# Mutating a minibinder against a MarR-family regulator

Target, a MarR-family DNA-binding transcriptional regulator from Bacillota: MEKTLAYYVTVLRKDFKEYCSSELQKLGLTQGLFFFILYIGKHPNCSPSELSERLHMDAGHTNRTLTKLENSGFVLQDVNPDDRRAHILKLTKQGEEAFKIGHNLFSAWDNHILKDFSKKEKQDFLQTLDSLLKEGDHYVQPNMQPLNHRKCNIKK

Starting minibinder, 74 residues: GEEKEERIRELLERIAGIVFGGEETEEERKELAELFEQLKEVLAEVSPRSAKLVDVMEEDPSMALLFYIMRFMN

Backbone model:
Amino acid sequence: MEKTLAYYVTVLRKDFKEYCSSELQKLGLTQGLFFFILYIGKHPNCSPSELSERLHMDAGHTNRTLTKLENSGFVLQDVNPDDRRAHILKLTKQGEEAFKIGHNLFSAWDNHILKDFSKKEKQDFLQTLDSLLKEGDHYVQPNMQPLNHRKCNIKK
Amino acid sequence: GEEKEERIRELLERIAGIVFGGEETEEERKELAELFEQLKEVLAEVSPRSAKLVDVMEEDPSMALLFYIMRFMN
């Protein structure tokens, strides 16, 4: 297969998604359960009712999700010290470990895939990619003439 | 500033709540569409390139997890 930019973008996107799925699978987590771990870690001591309200979820879905997270050992509920009839949500030690993985997921993939690059090489590569996104902003219509017509007169 | 970043986080958390915790009802689909539009509007002011990622989430709502991680975890 000819190695074009389109080829590399397609393969790298697939590899990145597979990496993320693999990391979650090692933890025994669906994407949904993982999101709730991340949310609880970002919002320590929130209540189940606050979680339902802020995420616009019904209480039944919230309770089922929290039950799964508790049974899997990622989340616990404590009595609210200011209101003993209320509960607050906390991550367990295992939940904190999962939260840290989410916190570093993209950088871990970058470090894995670019491990043989120097710090400067990584910076230069990412800067070049960023410049491509800036160039893409002036392409207005998908129905413009194919790029092949342009290359005949412009490149060169 | 911080107020727009907080708004972006709130919108994205609501989107993820519907995607991962909701049923696929017509009411939820309408709310989700409104949330995507609001998120695009706020992102257009602070990070126009990130607004393109909202289009990716509209086509595949599960990408909301990765966008949340990208913006607010790393």
């Amino acid at each position: 297969m000819e190695k074009t930019l389109a080829y590399y973008v397609t393969v790298l996107r697939k590899d990145f998604k597979e990496y993320c799925s693999s990391e979650l699978q090692k933890l025994g987590l669906t994407q949904g359960l993982f999101f709730f771990i991340l949310y609880i870690g970002k919002h320590p001591n929130c209540s189940p009712s606050e979680l339902s309200e802020r995420l616009h979820m019904d209480a039944g879905h919230t309770n089922r999700t929290l039950t799964k997270l508790e049974n899997s050992g990622f989340v616990l509920q404590d009595v609210n010290p200011d209101d003993r009839r209320a509960h607050i949500l906390k991550l367990t030690k295992q939940g904190e470990e999962a939260f840290k993985i989410g916190h570093n997921l993209f950088s871990a993939w970058d470090n894995h895939i670019l491990k043989d690059f120097s710090k400067k090489e990584k910076q230069d590569f990412l800067q070049t990619l960023d410049s491509l996104l800036k160039e893409g902003d002036h392409y207005v219509q998908p129905n413009m003439q194919p790029l092949n017509h342009r290359k005949c007169n412009i490149k060169k | 500033g911080e107020e727009k970043e907080e708004r972006i986080r709130e919108l994205l958390e609501r989107i993820a709540g519907i995607v991962f915790g909701g049923e696929e009802t017509e009411e939820e689909r309408k709310e989700l569409a409104e949330l995507f539009e609001q998120l695009k509007e706020v992102l257009a002011e602070v990070s126009p390139r990130s607004a393109k990622l909202v289009d990716v989430m509209e086509e595949d709502p599960s990408m909301a997890l990765l966008f949340y991680i990208m913006r607010f975890m790393n």

The target site is mostly helical. It has a hydrophobic surface that includes Phe34, Phe35, Leu38 and Phe106, along with polar residues such as Lys42, His43, Arg54 and His56. The starting binder meets it mainly through helices 1 and 4 and its C-terminal loop.

Nothing here is measured: all structures and effects on binding are computed predictions. Each variant is built from, and compared with, the incumbent, the best design so far. Mutations are always in the binder.

## 1. p.Gly17Phe/p.Ser62Gln/p.Ile69Trp

What happens when three interface residues grow larger?

Prediction: A large predicted loss of binding. In helix 4, Ile69 rests against target Leu38 and Phe106, while Ser62, like Gly17 in helix 1, only grazes the target. The variant cannot be placed reliably. Crowding is plausible, but no single mutation can be blamed.

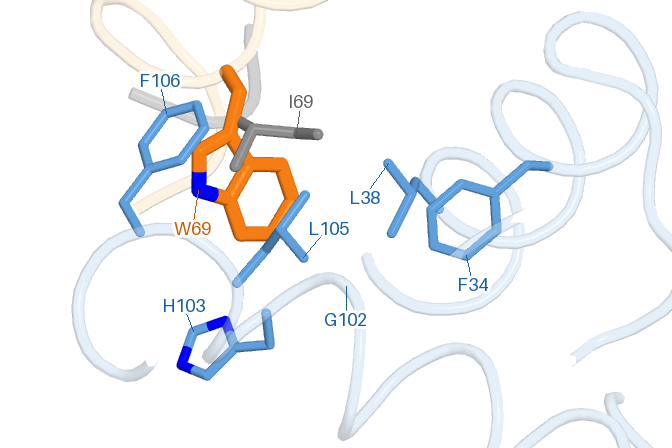
Close-up of p.Ile69Trp near target Leu38 and Phe106, with the old side chain gray, the new one orange and target residues blue. Each close-up shows one of several predicted models, with close polar atoms joined by dashes; a bond that most other predictions lack is treated as absent in the text.

## 2. p.Glu13Leu/p.Glu31His/p.Asp60Tyr

What does replacing three acidic residues do?

Prediction: Predicted affinity decreases sharply. Glu13 in helix 1 lies against target Tyr39 and hydrogen-bonds to target His43, Glu31 in helix 2 bonds to target His56, and loop residue Asp60 brushes target Lys17. No dependable complex emerges for the variant, perhaps because those carboxylates help position the binder.

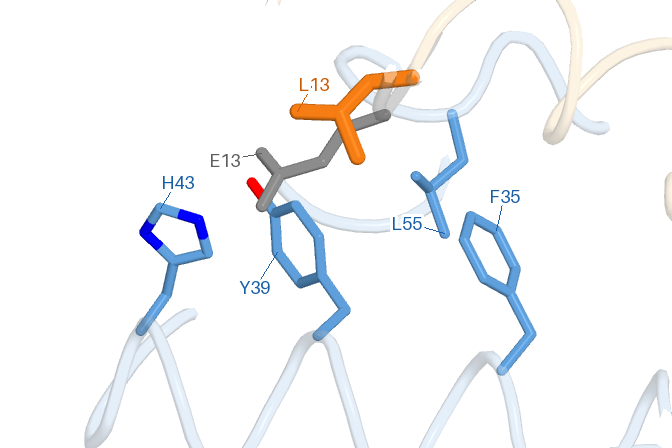
The p.Glu13Leu site with target Tyr39 and His43.

## 3. p.Leu66Phe

How does an aromatic ring fare at position 66 of helix 4?

Prediction: It is predicted to improve binding, and the variant becomes the incumbent. Leu66 sits against target Cys20 and Phe106. Phenylalanine keeps both contacts and also reaches target Phe16, suggesting that the larger ring fills this aromatic patch more fully.

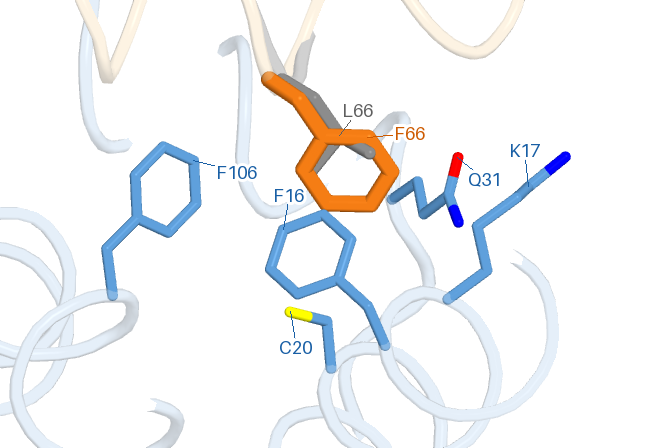
The p.Leu66Phe site among target Phe16, Cys20 and Phe106.

## 4. p.Arg14Leu/p.Glu23Tyr/p.Tyr68Ile

What if two charged residues and a tyrosine change together?

Prediction: The combination is predicted to be strongly deleterious. Arg14 in helix 1 hydrogen-bonds to target His56, loop residue Glu23 engages target His61 and Arg64, and Tyr68 in helix 4 leans on target Phe35. The variant's placement is uncertain, and either lost polar pairing or altered packing could be responsible.

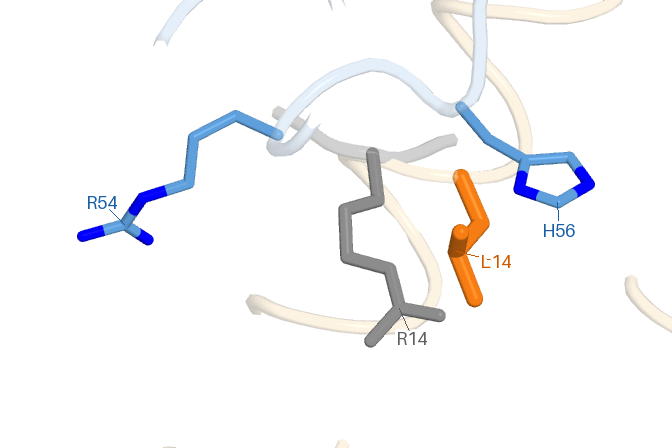
The p.Arg14Leu site beside target Arg54 and His56.

## 5. p.Ile69Ala

What follows from trimming Ile69 to a methyl group?

Prediction: A large predicted loss. Isoleucine nestles against target Leu38 and Phe106, whereas alanine only skims target Leu38 and Gly102. The binder shifts, and its Glu23 loses a hydrogen bond to target His61 and a salt bridge to target Arg64. The adjusted fit apparently fails to make up for the missing bulk.

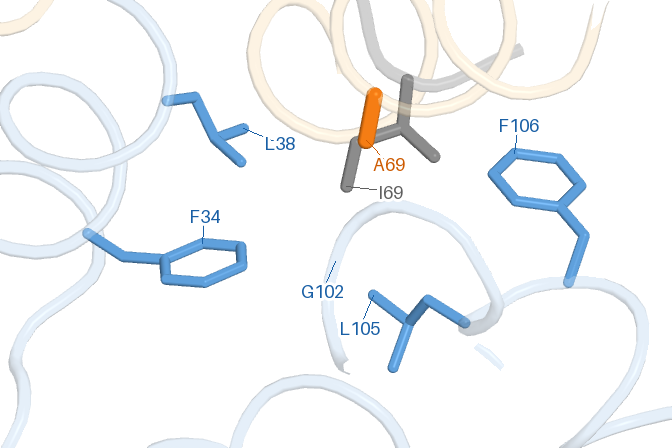
The p.Ile69Ala site with target Leu38, Gly102 and Phe106.

## 6. p.Arg49Thr/p.Phe72Leu/p.Met73Ser

How do smaller residues in helix 3 and the terminal loop perform?

Prediction: Predicted affinity increases, and all three mutations carry forward. Thr49 keeps arginine's contact with target Leu133 but not its salt bridge to target Asp130. Position 72 trades a backbone hydrogen bond to target Lys42 for packing against that lysine and target Leu38. Ser73 merely brushes target His103, giving up methionine's broad contacts.

The binder repositions, bringing its Tyr68 against target Leu38. A slimmer tail may let helix 4 settle better, though the individual contributions are unresolved.

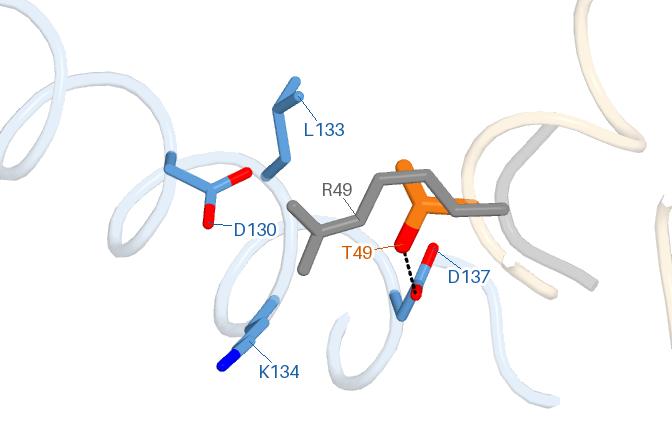
The p.Arg49Thr site near target Asp130 and Leu133.

## 7. p.Phe66Leu/p.Tyr68Trp/p.Leu72Met

What comes of redistributing bulk along helix 4 and the tail?

Prediction: This is predicted to impair binding. Leu66 still meets target Cys20 and Phe106. Trp68 keeps target Phe35 but exchanges target Leu38 for Tyr39, and Met72 adds target His103 as the binder moves. Undoing the favorable mutation of variant 3 may contribute, but it is not isolated here.

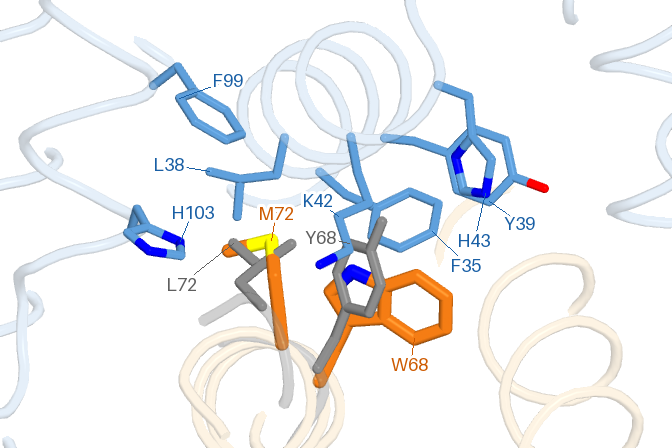
The p.Leu72Met and p.Tyr68Trp sites with target Phe35, Leu38, Tyr39 and His103.

## 8. p.Glu23Pro/p.Glu31Arg/p.Thr49Ser

How do a loop proline, a charge reversal and a serine combine?

Prediction: Predicted affinity decreases. Pro23 loses glutamate's contact with target His61. Arg31 still lies against target His56 but no longer hydrogen-bonds to it, and Ser49 leaves target Leu133, only grazing target Asp137. These losses may add up in the shifted complex.

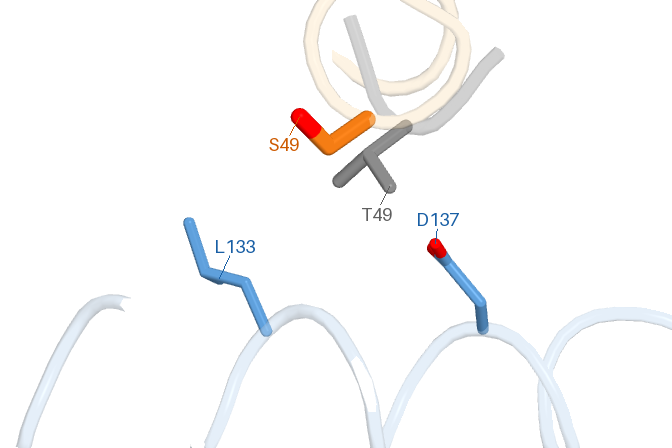
The p.Thr49Ser site with target Leu133 and Asp137.

## 9. p.Ala16Arg/p.Ser62Glu/p.Ser73Thr

What is the effect of two new charges and a threonine in the tail?

Prediction: The set is predicted to impair binding severely. Ala16 in helix 1 sits against target Phe35, while Ser62 and Ser73 lightly touch target Gln31 and His103, respectively. The variant has no trustworthy binding geometry. Arginine may be too long and polar for alanine's place, although the other mutations could also matter.

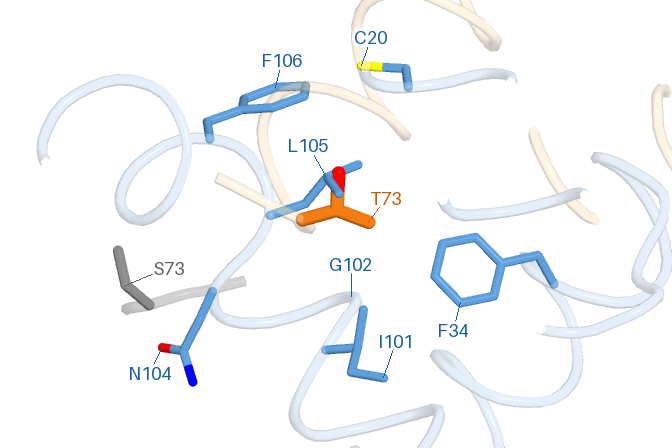
The p.Ser73Thr site, with the variant overlaid on the incumbent's pose and target Gly102, Leu105 and Phe106 drawn.

## 10. p.Ile69Ala

What does alanine at position 69 do in the current incumbent?

Prediction: It is predicted to be beneficial, and it is kept. Ile69 contacts target Leu38, Leu105 and Phe106. After the binder shifts, Ala69 fits against target Phe34, Leu38 and Gly102, and its backbone hydrogen-bonds to target His103. Binder Glu6 and Glu59 gain salt bridges to target Lys42 and Arg13, respectively, while binder Glu28 replaces Glu31 as the partner of target His56.

The same mutation gives a large predicted loss in variant 5, and only p.Arg49Thr/p.Phe72Leu/p.Met73Ser separates the two backgrounds. The smaller tail plausibly lets helix 4 approach closely enough for a methyl group to pack well.

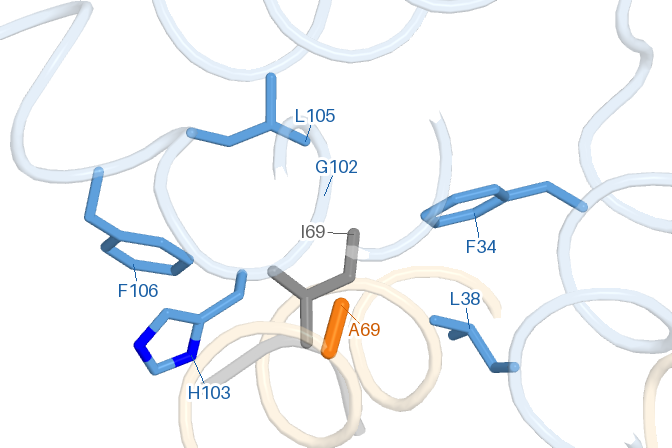
The p.Ile69Ala site with target Phe34, Leu38, Gly102 and His103.

## 11. p.Met70Tyr

How does tyrosine compare with methionine at the next position in helix 4?

Prediction: It brings a predicted loss. Both residues contact target Phe106 and make a backbone hydrogen bond to target His103, so local contacts do not explain it. The cost may lie elsewhere: binder Glu28 loses its bond to target His56, and binder Tyr68 parts from target Lys42.

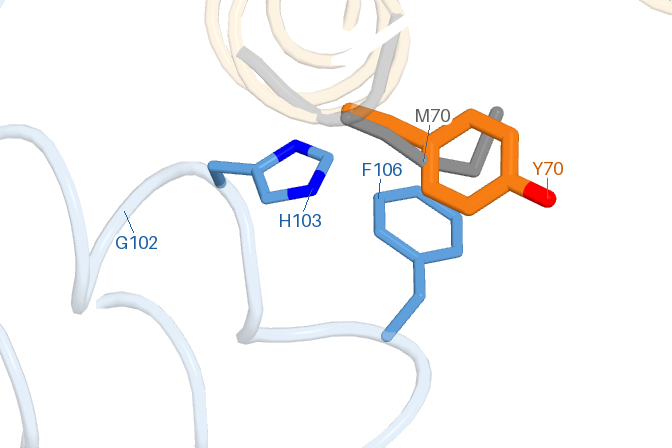
The p.Met70Tyr site beside target His103 and Phe106.

## 12. p.Ala16Gly

What happens when Ala16 gives up its methyl group?

Prediction: The mutation is predicted to be deleterious. Packing against target Phe35 dwindles to a light touch, and salt bridges from binder Glu6 and Glu13 to target Lys42 and Arg54 disappear. The methyl probably helps seat helix 1, and glycine may also make that helix less stable.

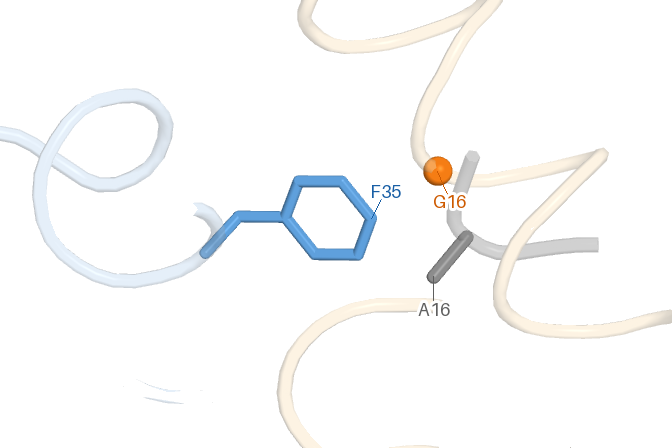
The p.Ala16Gly site facing target Phe35.

## 13. p.Ser62Gly

Does glycine at position 62 change anything?

Prediction: Predicted affinity decreases. Serine grazes target Lys17 and Gln31, and glycine only the latter. The binder moves, losing the salt bridge from its Glu59 to target Arg13. With so little direct contact, serine may matter mainly by steadying the start of helix 4.

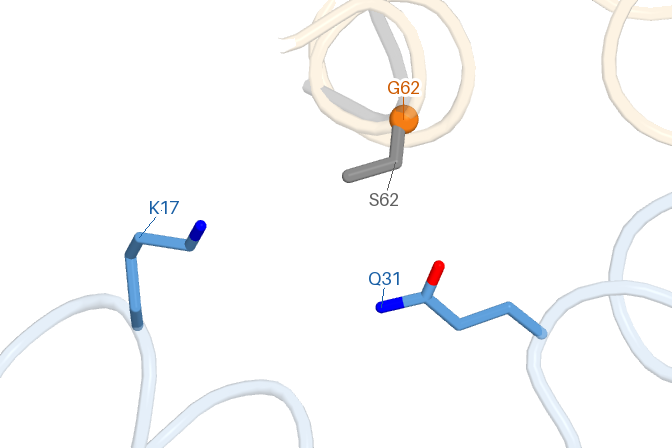
The p.Ser62Gly site near target Lys17 and Gln31.

## 14. p.Leu32Arg

What does a new positive charge in helix 2 do?

Prediction: It is predicted to be neutral, and the incumbent stays. Neither leucine nor arginine makes lasting contact with the target, which probably explains the tolerance. Binder Ala69 loses its backbone bond to target His103 without evident cost.

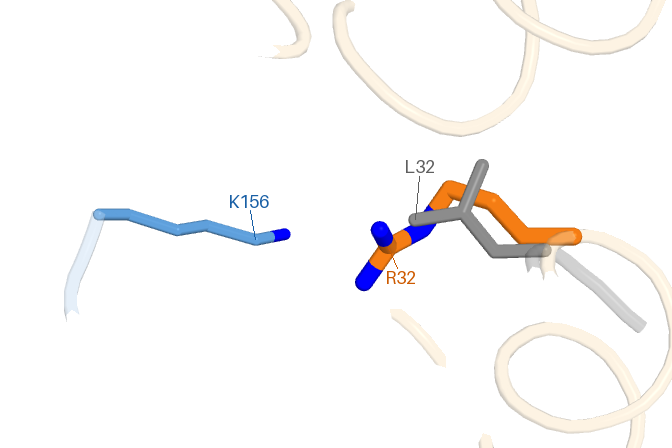
The p.Leu32Arg site with target Lys156.

## 15. p.Gly1Ser/p.Ser62Gly/p.Met70Tyr

How do the mutations of variants 11 and 13 behave alongside an N-terminal serine?

Prediction: Together they are predicted to impair binding. Position 1 has no stable target contact either way, Gly62 loses serine's light touch on target Lys17, and Tyr70 keeps target Phe106 but drops the backbone bond to target His103. Both helix 4 mutations are unfavorable alone, so they probably account for the result.

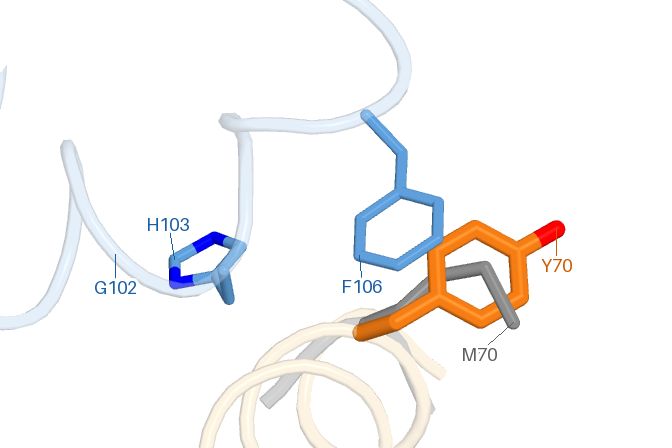
The p.Met70Tyr site with target Gly102, His103 and Phe106.

## 16. p.Ala16Gly/p.Phe36Leu/p.Met70Tyr

What if a leucine in helix 2 joins the mutations of variants 11 and 12?

Prediction: The result is a predicted loss. Leu36 reaches target Leu147, whereas phenylalanine has no regular partner. However, Gly16 scarcely meets target Phe35, and Tyr70 lacks the backbone bond to target His103. The added contact seems insufficient to offset two individually unfavorable mutations.

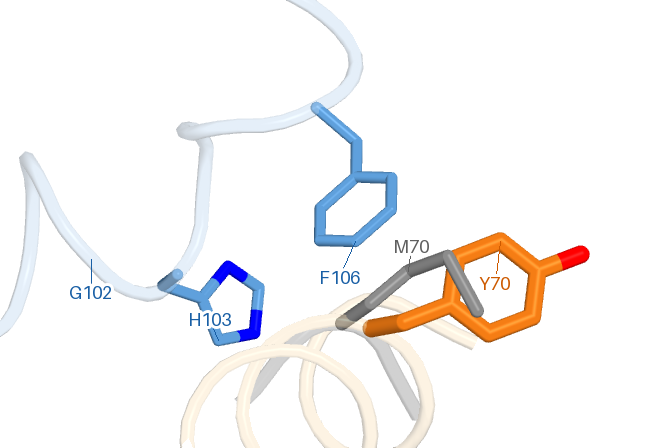
Target Gly102, His103 and Phe106 around the p.Met70Tyr site.

## 17. p.Lys52Tyr

How does tyrosine fare at position 52 of helix 3?

Prediction: It is predicted to be deleterious. Lysine only brushes target Leu133, while tyrosine lies against target His138, Val140 and Pro142 and hydrogen-bonds to that valine's backbone. The binder shifts, and its Glu28 loses the bond to target His56. The new patch may draw the binder away from a better fit.

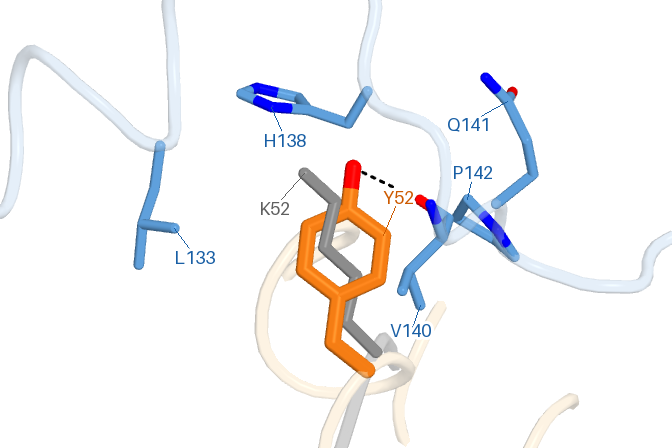
The p.Lys52Tyr site with target Leu133, His138, Val140 and Pro142.

## The final design

Variant 10 is the best overall, carrying p.Arg49Thr/p.Leu66Phe/p.Ile69Ala/p.Phe72Leu/p.Met73Ser. It shows a large predicted gain over the start, and its interface is modelled with confidence.

Final sequence: GEEKEERIRELLERIAGIVFGGEETEEERKELAELFEQLKEVLAEVSPTSAKLVDVMEEDPSMALFFYAMRLSN

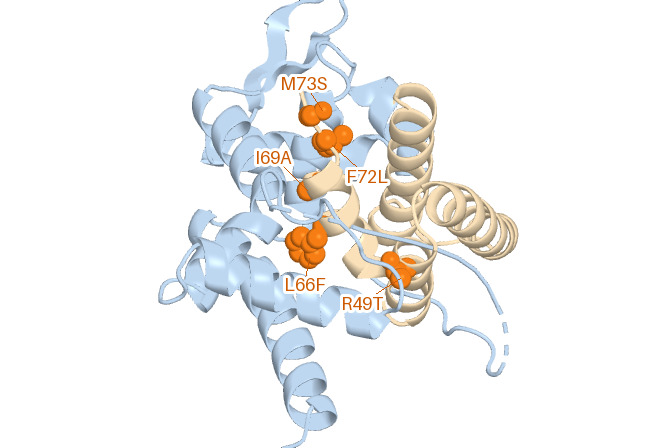
The final complex, with the target pale blue, the binder pale orange and side chains that differ from the start as orange spheres.

## What does this target want from a binder?

The predictions favor a hydrophobic face with closely matched side-chain sizes. Binder Leu65, Phe66, Tyr68, Ala69, Met70 and Leu72 cover the surface around target Phe34, Phe35, Leu38 and Phe106. Phenylalanine is preferred to leucine at binder position 66, and methionine to tyrosine at 70. Alanine at 69 is favored only in the background containing Thr49, Leu72 and Ser73.

On helix 1, small Ala16 and aromatic Phe20 meet target Phe35. Around this core, the favored design uses acidic side chains: Glu6 for target Lys42, Glu13 for target His43 and Arg54, Glu28 for target His56, Glu59 for target Arg13, and Asp60 for target Lys17.

The predictions argue against glycine at binder positions 16 and 62, and against tyrosine at 52 despite its extra contacts. They also disfavor combinations that remove several polar partners or put bulky residues at the close-fitting positions 16, 17 and 69.